Scientist: The binder covers a stretch of strands and neighboring loops on a lipoprotein from Pseudonocardiaceae, possibly one domain of it.

The target sequence is: MAATVALVLAGAPAATAAPESVTKELHIEYGASVFHGTVTFSNRTVTIDGTLHAVGCRFIWGDSYAKSNYLGSGSSKQHCNKNHPIHVPVPADVAGGATLLKVFLDAPGAGQGHTEKWVYRDF

The starting 85-residue minibinder is: QISSLEFIKIVIETIKKDPSAVVLRERGPNHRLIFVKLSKLAKPDRAKLKGRVIDDDDDDDDDYYMFKVSKEEFKEIKAALKAAQ

Modelled complex:
């Protein structure tokens, strides 16, 4: 019990503020298509922001998780043969928010492939 | 919030009018999407579906509404597309 008080005195107390948002860099390539941007883990949302360079028709999709528990999905619209800004909110409506976003640079056609990246809040 | 039955009904009616209006995407047990061309949805149906649409990043080049669907919904829609060919 006394060690807990000494930790407060010795270290700057990290318990004075609610957890801040956490921003991670994200780069995804699928063929000639590229996404550059960030993933921001907030209290009840994970947000994908950046620029999609689409060769063919492409979209950015994300699924949020608290550990192994799926929370929600969000997606951009498809964009074809252009550079387009991306802002995709993904729901994460639990206390503490998501700890993982699975992000896809994807295509709408049947038989099309994709690239998947996993973005961890704490790693 | 629209029921699964009402959702499927709207999508199947859209397929019957124009099967090219609906596109399927499946990547495994957790990734089943459909895309429904907005120009092929009547305004009342667009309004009914809006709460289920995966959030958009803007409105300027909308060609499709995009939906994450259950395995059961995907199977029904796939069957309707096959039947409408």
């Amino acid at each position: 019990m006394a060690a807990t008080v000494a930790l407060v005195l010795a270290g700057a107390p990290a318990a004075t503020a609610a957890p801040e948002s956490v921003t991670k860099e994200l780069h995804i390539e699928y063929g000639a298509s590229v996404f550059h941007g960030t993933v921001t883990f907030s209290n009840r949302t994970v947000t994908i922001d950046g620029t999609l360079h689409a060769v063919g028709c492409r979209f950015i999709w994300g699924d949020s998780y608290a550990k192994s528990n799926y929370l929600g999905s969000g997606s951009s619209k498809q964009h074809c043969n252009k550079n387009h800004p991306i802002h995709v909110p993904v729901p994460a409506d639990v206390a503490g928010g998501a700890t993982l976003l699975k992000v896809f640079l994807d295509a709408p056609g049947a038989g099309q492939g994709h690239t998947e990246k996993w973005v961890y809040r704490d790693f | 919030q629209i029921s699964s039955l009402e959702f499927i009904k709207i999508v199947i009616e859209t397929i019957k009018k124009d099967p090219s209006a609906v596109v399927l995407r499946e990547r495994g047990p957790n990734h089943r999407l459909i895309f429904v061309k907005l120009s092929k949805l009547a305004k009342p149906d667009r309004a009914k579906l809006k709460g289920r649409v995966i959030d958009d990043d803007d409105d300027d080049d909308d060609d499709y509404y995009m939906f994450k669907v259950s395995k059961e919904e995907f199977k029904e829609i796939k069957a309707a597309l096959k039947a409408a060919q």

What does that surface offer?

Colleague: The target's strands display aromatic Phe59, Trp61 and Phe104 alongside acidic Asp63 and Asp106, while its loops supply Lys77, Gln78 and His114. All structures and binding effects here are computed, and would need experiments to confirm them.

Scientist: The first trial is D62W. Suppose I claim it binds better than the starting design. Do you agree?

Colleague: I disagree; the prediction is about equal. Binder Asp62 forms a salt bridge with target Lys77, whereas tryptophan lies against target Gln78 in a shifted pose. One contact may offset the other. We keep the starting design.

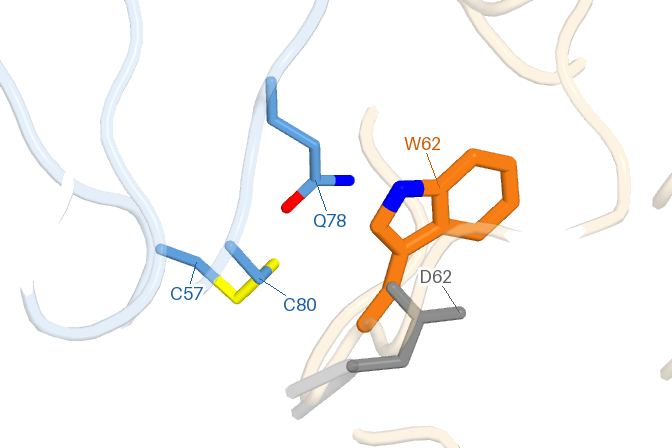
D62W near target Cys57, Gln78 and Cys80, with the old binder overlaid on the new pose, the old side chain gray, the new orange and target residues blue. Only one of the repeated predictions is pictured each time, with dashes for its possible hydrogen bonds; the text goes by what most predictions agree on, which may be fewer bonds.

Scientist: What is the expected effect of R25Q?

Colleague: It is expected to enhance binding greatly, and becomes the running best. Arg25, on the binder's first strand, pairs with target Asp106 and hydrogen-bonds along the adjoining loop's backbone. Glutamine retains hydrogen bonds to target Asp106 and Ala107, while binder Asp56 and Asp57 gain bonds to target His79 and His84. Perhaps the shorter, neutral side chain lets the whole binder settle better.

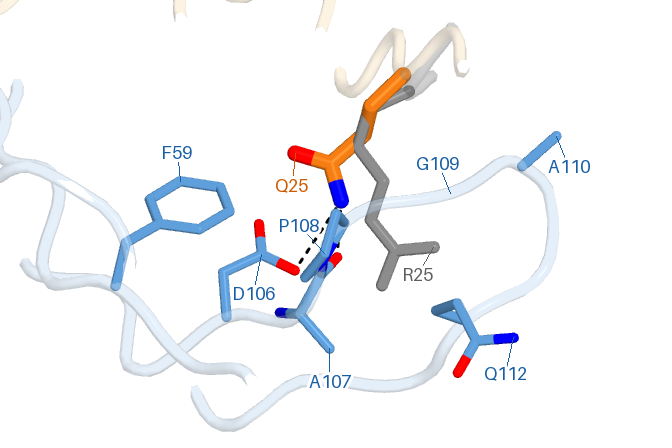
R25Q near target Asp106, Ala107 and Gln112.

Scientist: Does binding survive G28T+H31V+L33F intact?

Colleague: Yes, it is predicted to improve, so all three swaps carry forward. Binder Gly28, in a loop, has no steady contact, but threonine reaches target Trp61 and Phe104 and hydrogen-bonds to Asp63. Binder Val31 trades histidine's contacts with target Trp61 and Phe104 for packing on Trp61 and Ser73. On the binder's second strand, Phe33 adds target Ser75 to leucine's partners, Phe59 and Trp61. The aromatic patch seems better covered, though this trial cannot apportion credit.

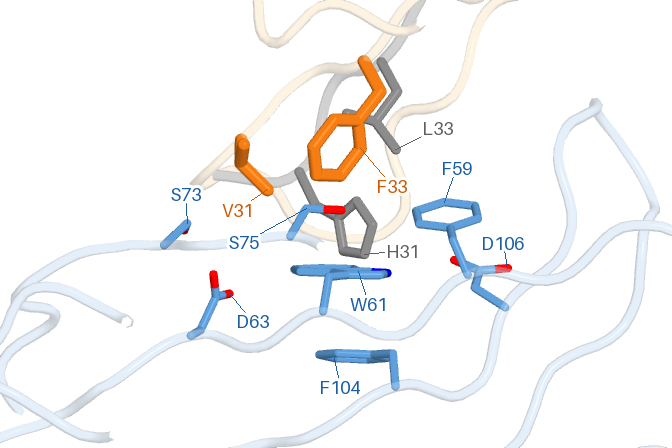
H31V and L33F near target Phe59, Trp61, Ser73 and Ser75.

Scientist: Might F33G be expected to bind more poorly?

Colleague: Yes, far poorer binding is expected, and no reliable pose emerges. Glycine removes the ring resting on target Phe59, Trp61 and Ser75, and may also loosen the binder's strand.

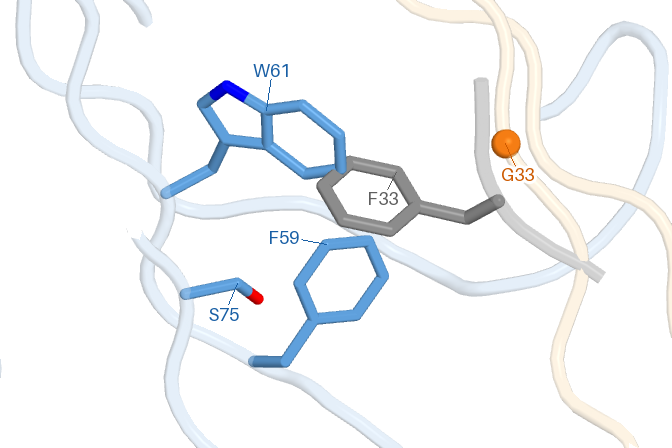
F33G with target Phe59, Trp61 and Ser75.

Scientist: Say I claim V31I+F35Q+D59Y beats the running best.

Colleague: I disagree; it is predicted to bind far worse. Binder Ile31 keeps valine's partners. Binder Gln35, on the second strand, leaves phenylalanine's place against target Phe59 and Pro108 to contact Lys77 and Gln78. Binder Tyr59 loses aspartate's salt bridge to target Lys82, and the pose shifts. Either loss could matter.

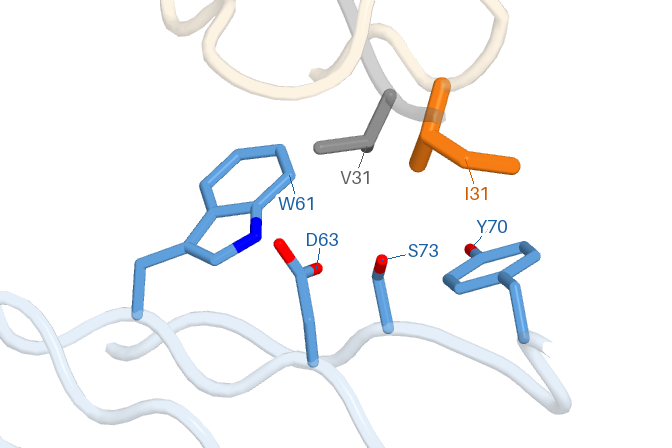
V31I near target Trp61, Tyr70 and Ser73.

Scientist: What should Q25R do to binding?

Colleague: It is expected to diminish it sharply. Arginine forms a salt bridge with target Asp106 and lies against Phe59 and Trp61, but the pose moves and binder Thr28 loses target Trp61 and Phe104. Both comparisons at this position favor glutamine, suggesting that arginine's bulk costs more than its charge earns.

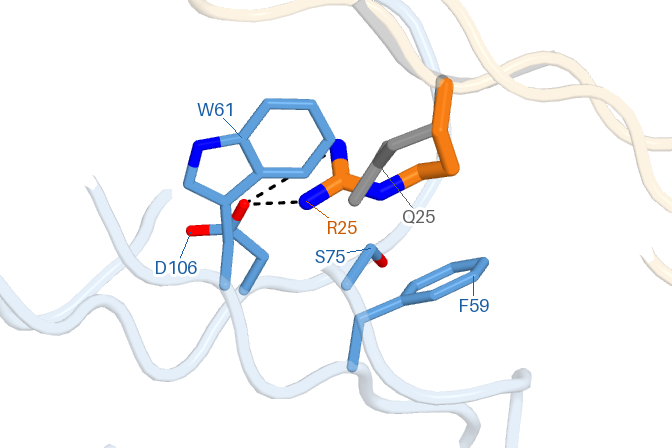
Q25R near target Phe59, Trp61 and Asp106, with the old binder overlaid on the new pose.

Scientist: Does binding hold up with V53A?

Colleague: Yes, it is predicted to stay about the same. Neither side chain at this binder loop position steadily touches the target, so trimming it probably costs little. The running best keeps valine.

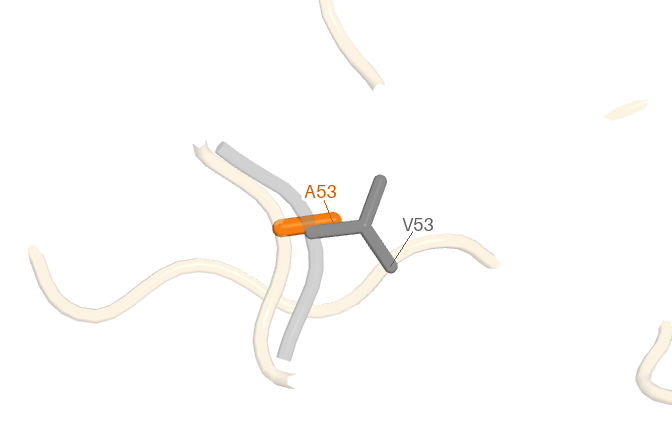
V53A, with no target residue close enough to draw.

Scientist: Might R27E bind more poorly?

Colleague: Yes, poorer binding is expected. From its loop, binder Arg27 lies against target Trp61, Phe104 and His114, pairs with Asp106, and hydrogen-bonds to His114 and the Gln112 backbone. Glutamate retains only the Trp61 contact and brings a negative charge close to Asp106, where repulsion is likely.

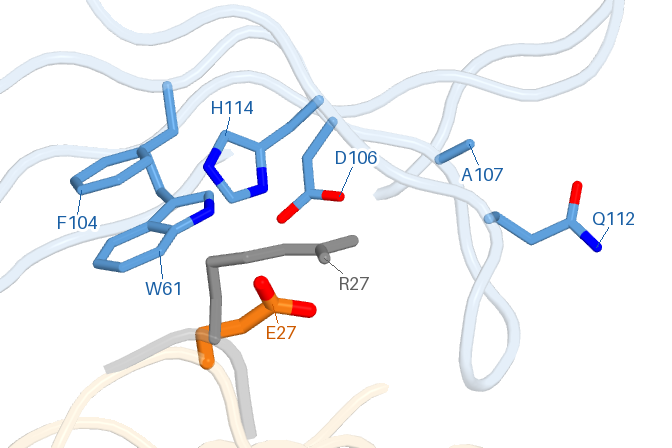
R27E near target Trp61, Asp106 and His114.

Scientist: Would you agree that R27V binds better than the running best?

Colleague: No, the prediction is far worse. Valine touches target Trp61 and Phe104 but offers neither the salt bridge nor the hydrogen bonds. Nonpolar contact alone seems insufficient, although the contacts don't explain why it fares worse than glutamate.

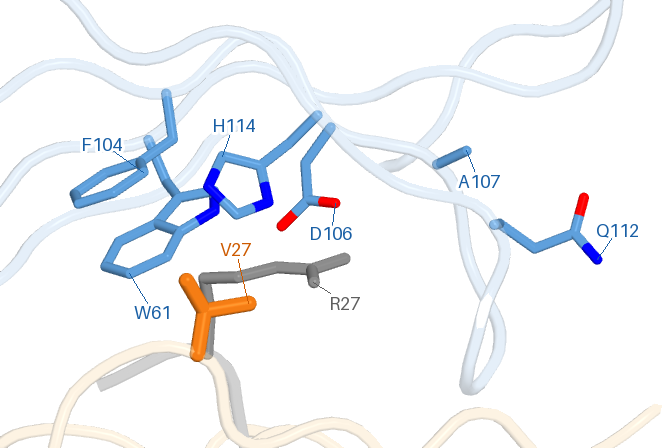
R27V near target Trp61, Phe104 and Asp106.

Scientist: What effect do you expect from N30D?

Colleague: A large drop in predicted binding. Binder Asn30, in the same loop, hydrogen-bonds to target Asp63 and Tyr65 and touches Tyr70. Aspartate holds no steady contact, the pose shifts, and binder Thr28 also loses its bond to target Asp63. Replacing a hydrogen-bond donor with a negative charge probably drives the loop from that acid.

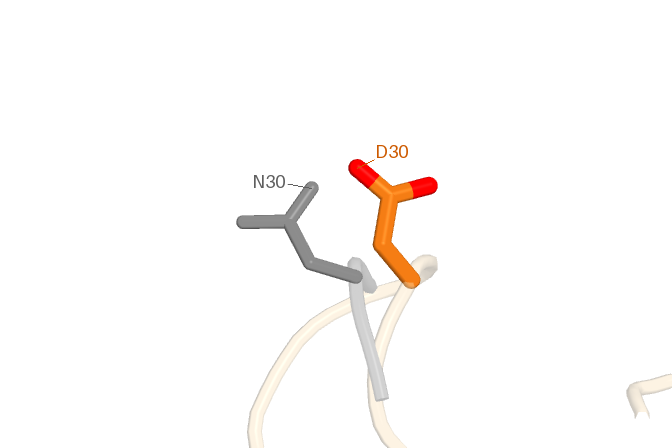
N30D, with the old binder overlaid on the new pose and no target residue close enough to draw.

Scientist: Does binding come through I54M+D57V+K68I intact?

Colleague: No, it is predicted to weaken. Binder Met54 keeps isoleucine's contact with target Ser75 but loses Lys77. Binder Val57 touches target His87, giving up aspartate's salt bridge to Lys77 and hydrogen bond to His84. On the binder's third strand, Ile68 cannot make lysine's bond to the target's Ser73 backbone. The lost polar contacts plausibly add up, but no swap is isolated.

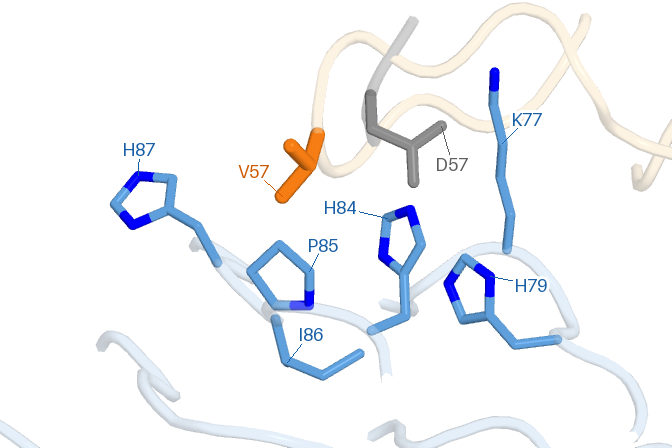
D57V near target Lys77, His84 and His87.

Scientist: Should we expect poorer binding from F33Y?

Colleague: Yes, far poorer, with no dependable pose predicted. Tyrosine adds only a hydroxyl to the ring that meets target Phe59, Trp61 and Ser75. That site may lack room or a hydrogen-bond partner for it.

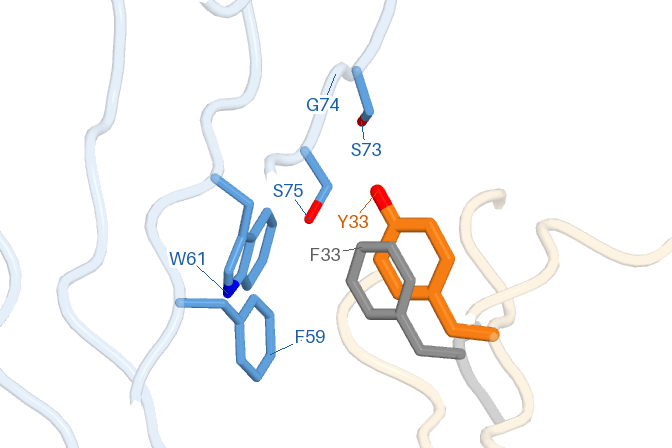
F33Y with target Phe59, Trp61 and Ser75.

Scientist: Suppose I claim F33L improves on the running best.

Colleague: I disagree; modelled binding is far worse. Leucine still touches target Phe59 and Trp61 but misses Ser75, and binder Arg27 and Thr28 lose contacts too. This reversal isolates Phe33 as valuable in the running best. Together with glycine and tyrosine, it suggests a site fitted to a plain aromatic ring.

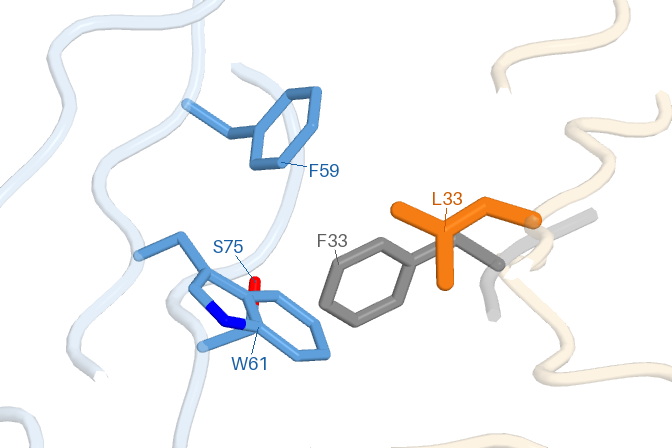
F33L near target Phe59, Trp61 and Ser75.

Scientist: What is the expected effect of D62E?

Colleague: Essentially none is expected. Glutamate preserves aspartate's salt bridge to target Lys77, and the flexible binder loop presumably absorbs the extra length. The running best stands.

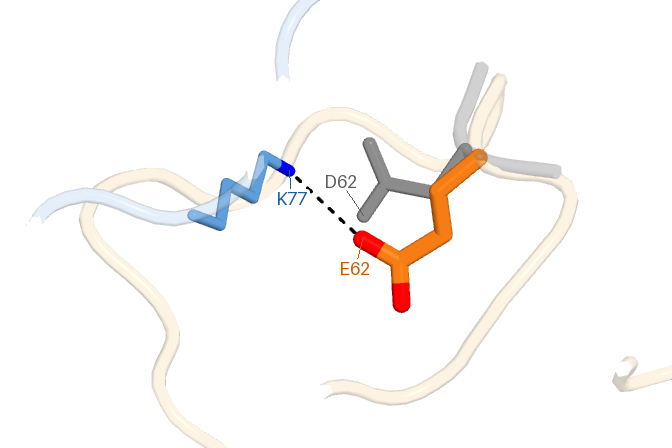
D62E beside target Lys77.

Scientist: Does binding survive F35L+D61E+M66F?

Colleague: No, it is predicted to weaken greatly. Binder Leu35 keeps target Phe59 but loses Gln78 and Pro108. Binder Glu61 lacks even aspartate's faint contact with target Lys82. On the third strand, binder Phe66 merely grazes target Ser73 and Ser75, where methionine rests on Phe59 and Lys77. Binder Phe33 also loses target Phe59, so the combination seems to disrupt packing around that ring.

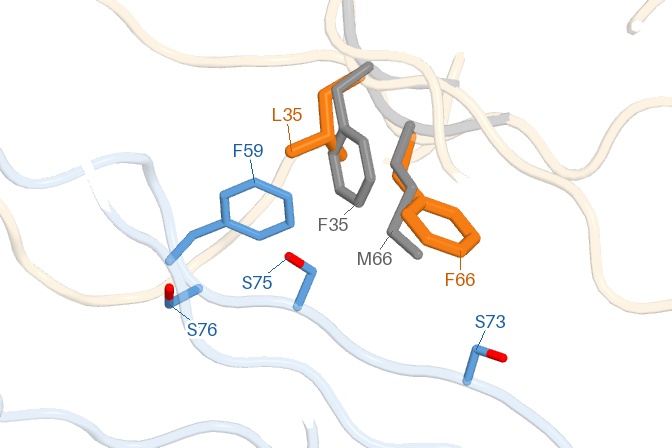
M66F and F35L near target Phe59, Ser73 and Ser75, with the old binder overlaid on the new pose.

Scientist: Might R27Q+V31T+D59H bind more poorly?

Colleague: Yes, much poorer binding is expected. Of arginine's partners, binder Gln27 keeps only target Asp106, through a hydrogen bond. Binder Thr31 retains target Trp61 but loses Ser73, and binder His59 gives up the salt bridge to target Lys82. The pose shifts as well. Losing arginine fits the earlier results, but the other swaps may contribute.

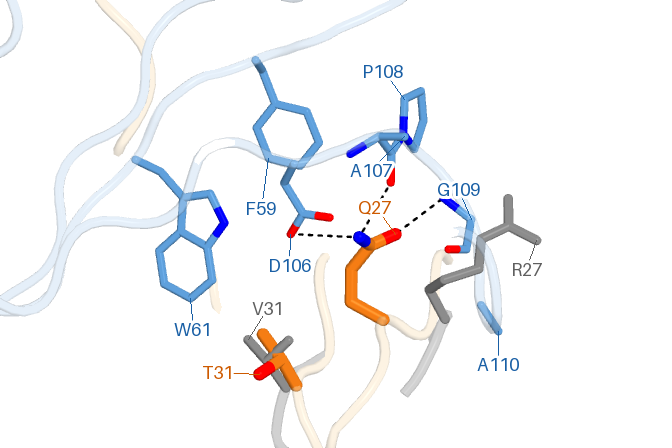
R27Q and V31T near target Phe59, Trp61 and Asp106, with the old binder overlaid on the new pose.

Scientist: Say I claim R27H is the better binder.

Colleague: I disagree; it is predicted to be far worse. Histidine hydrogen-bonds to target Asp106 and touches His114, but loses Trp61, Phe104 and the Gln112 backbone. Shorter and mostly neutral, it apparently cannot match arginine's combination of reach and charge.

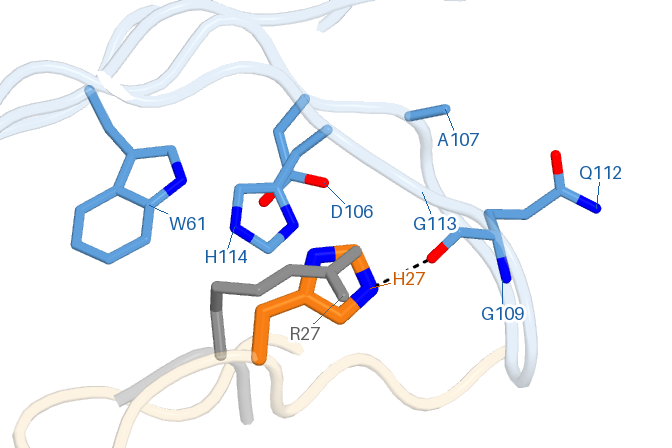
R27H near target Trp61, Asp106 and His114.

Scientist: What should L24F+T28D+I54V do?

Colleague: It is expected to diminish binding greatly, leaving no trustworthy pose. In the running best, binder Leu24 skims target Gly109 and Ala110, binder Ile54 rests on target Ser75 and Lys77, and binder Thr28 bonds to target Asp63. An aspartate facing that acid is a plausible culprit, but these swaps cannot be separated.

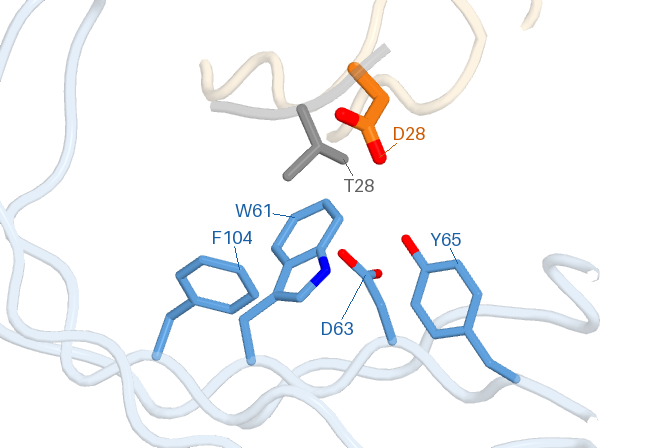
T28D with target Trp61, Asp63 and Phe104.

Scientist: Does binding survive D62V intact?

Colleague: Yes, and it is predicted to improve greatly, making this the running best. Valine trades the salt bridge with target Lys77 for packing against Gln78. The pose shifts, and binder Val23 gains target Gly109 and Ala110, although binder Gln25 and Asn30 lose hydrogen bonds. Tryptophan also reaches target Gln78 without a predicted benefit, albeit in the starting design, so that contact alone doesn't explain the gain.

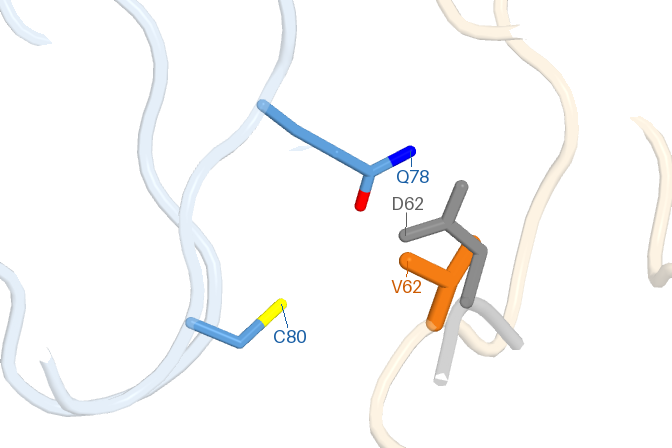
D62V near target Gln78 and Cys80, with the old binder overlaid on the new pose.

Scientist: Which design is best overall?

Colleague: The one carrying R25Q+G28T+H31V+L33F+D62V, with a confidently modelled interface and far better predicted binding than the start.

Its sequence is: QISSLEFIKIVIETIKKDPSAVVLQERTPNVRFIFVKLSKLAKPDRAKLKGRVIDDDDDDDVDYYMFKVSKEEFKEIKAALKAAQ

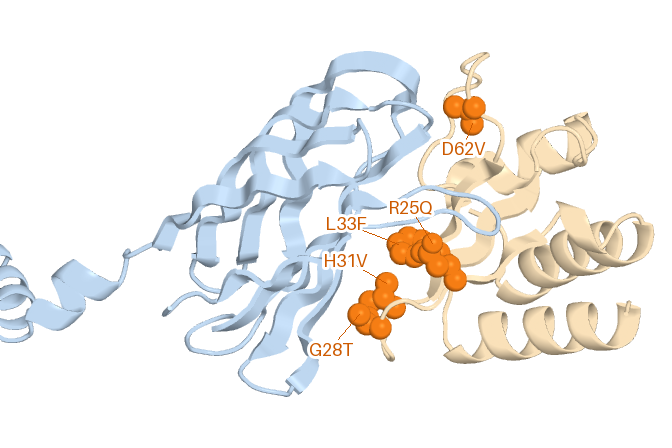
The whole final complex, with the target pale blue, the binder pale orange and side chains that differ from the start as orange spheres.

Scientist: So what does this target want from a binder?

Colleague: The predictions favor phenylalanine at binder position 33, against target Phe59 and Trp61, and arginine at 27, spanning target Trp61, Asp106 and His114. They prefer glutamine to arginine at binder position 25, and compact, nonpolar valine at 62. Binder Thr28 and Val31 help cover the aromatic patch, and Phe35 and Met66 flank target Phe59, though their support comes only from combined swaps. The same caution applies to binder Asp59, paired with target Lys82, and Lys68, bonded to target Ser73.

The predictions favor keeping neutral asparagine at binder position 30 and avoiding acids near target Asp63 and Asp106, shorter replacements for binder Arg27, and either a smaller side chain or an added hydroxyl at binder position 33.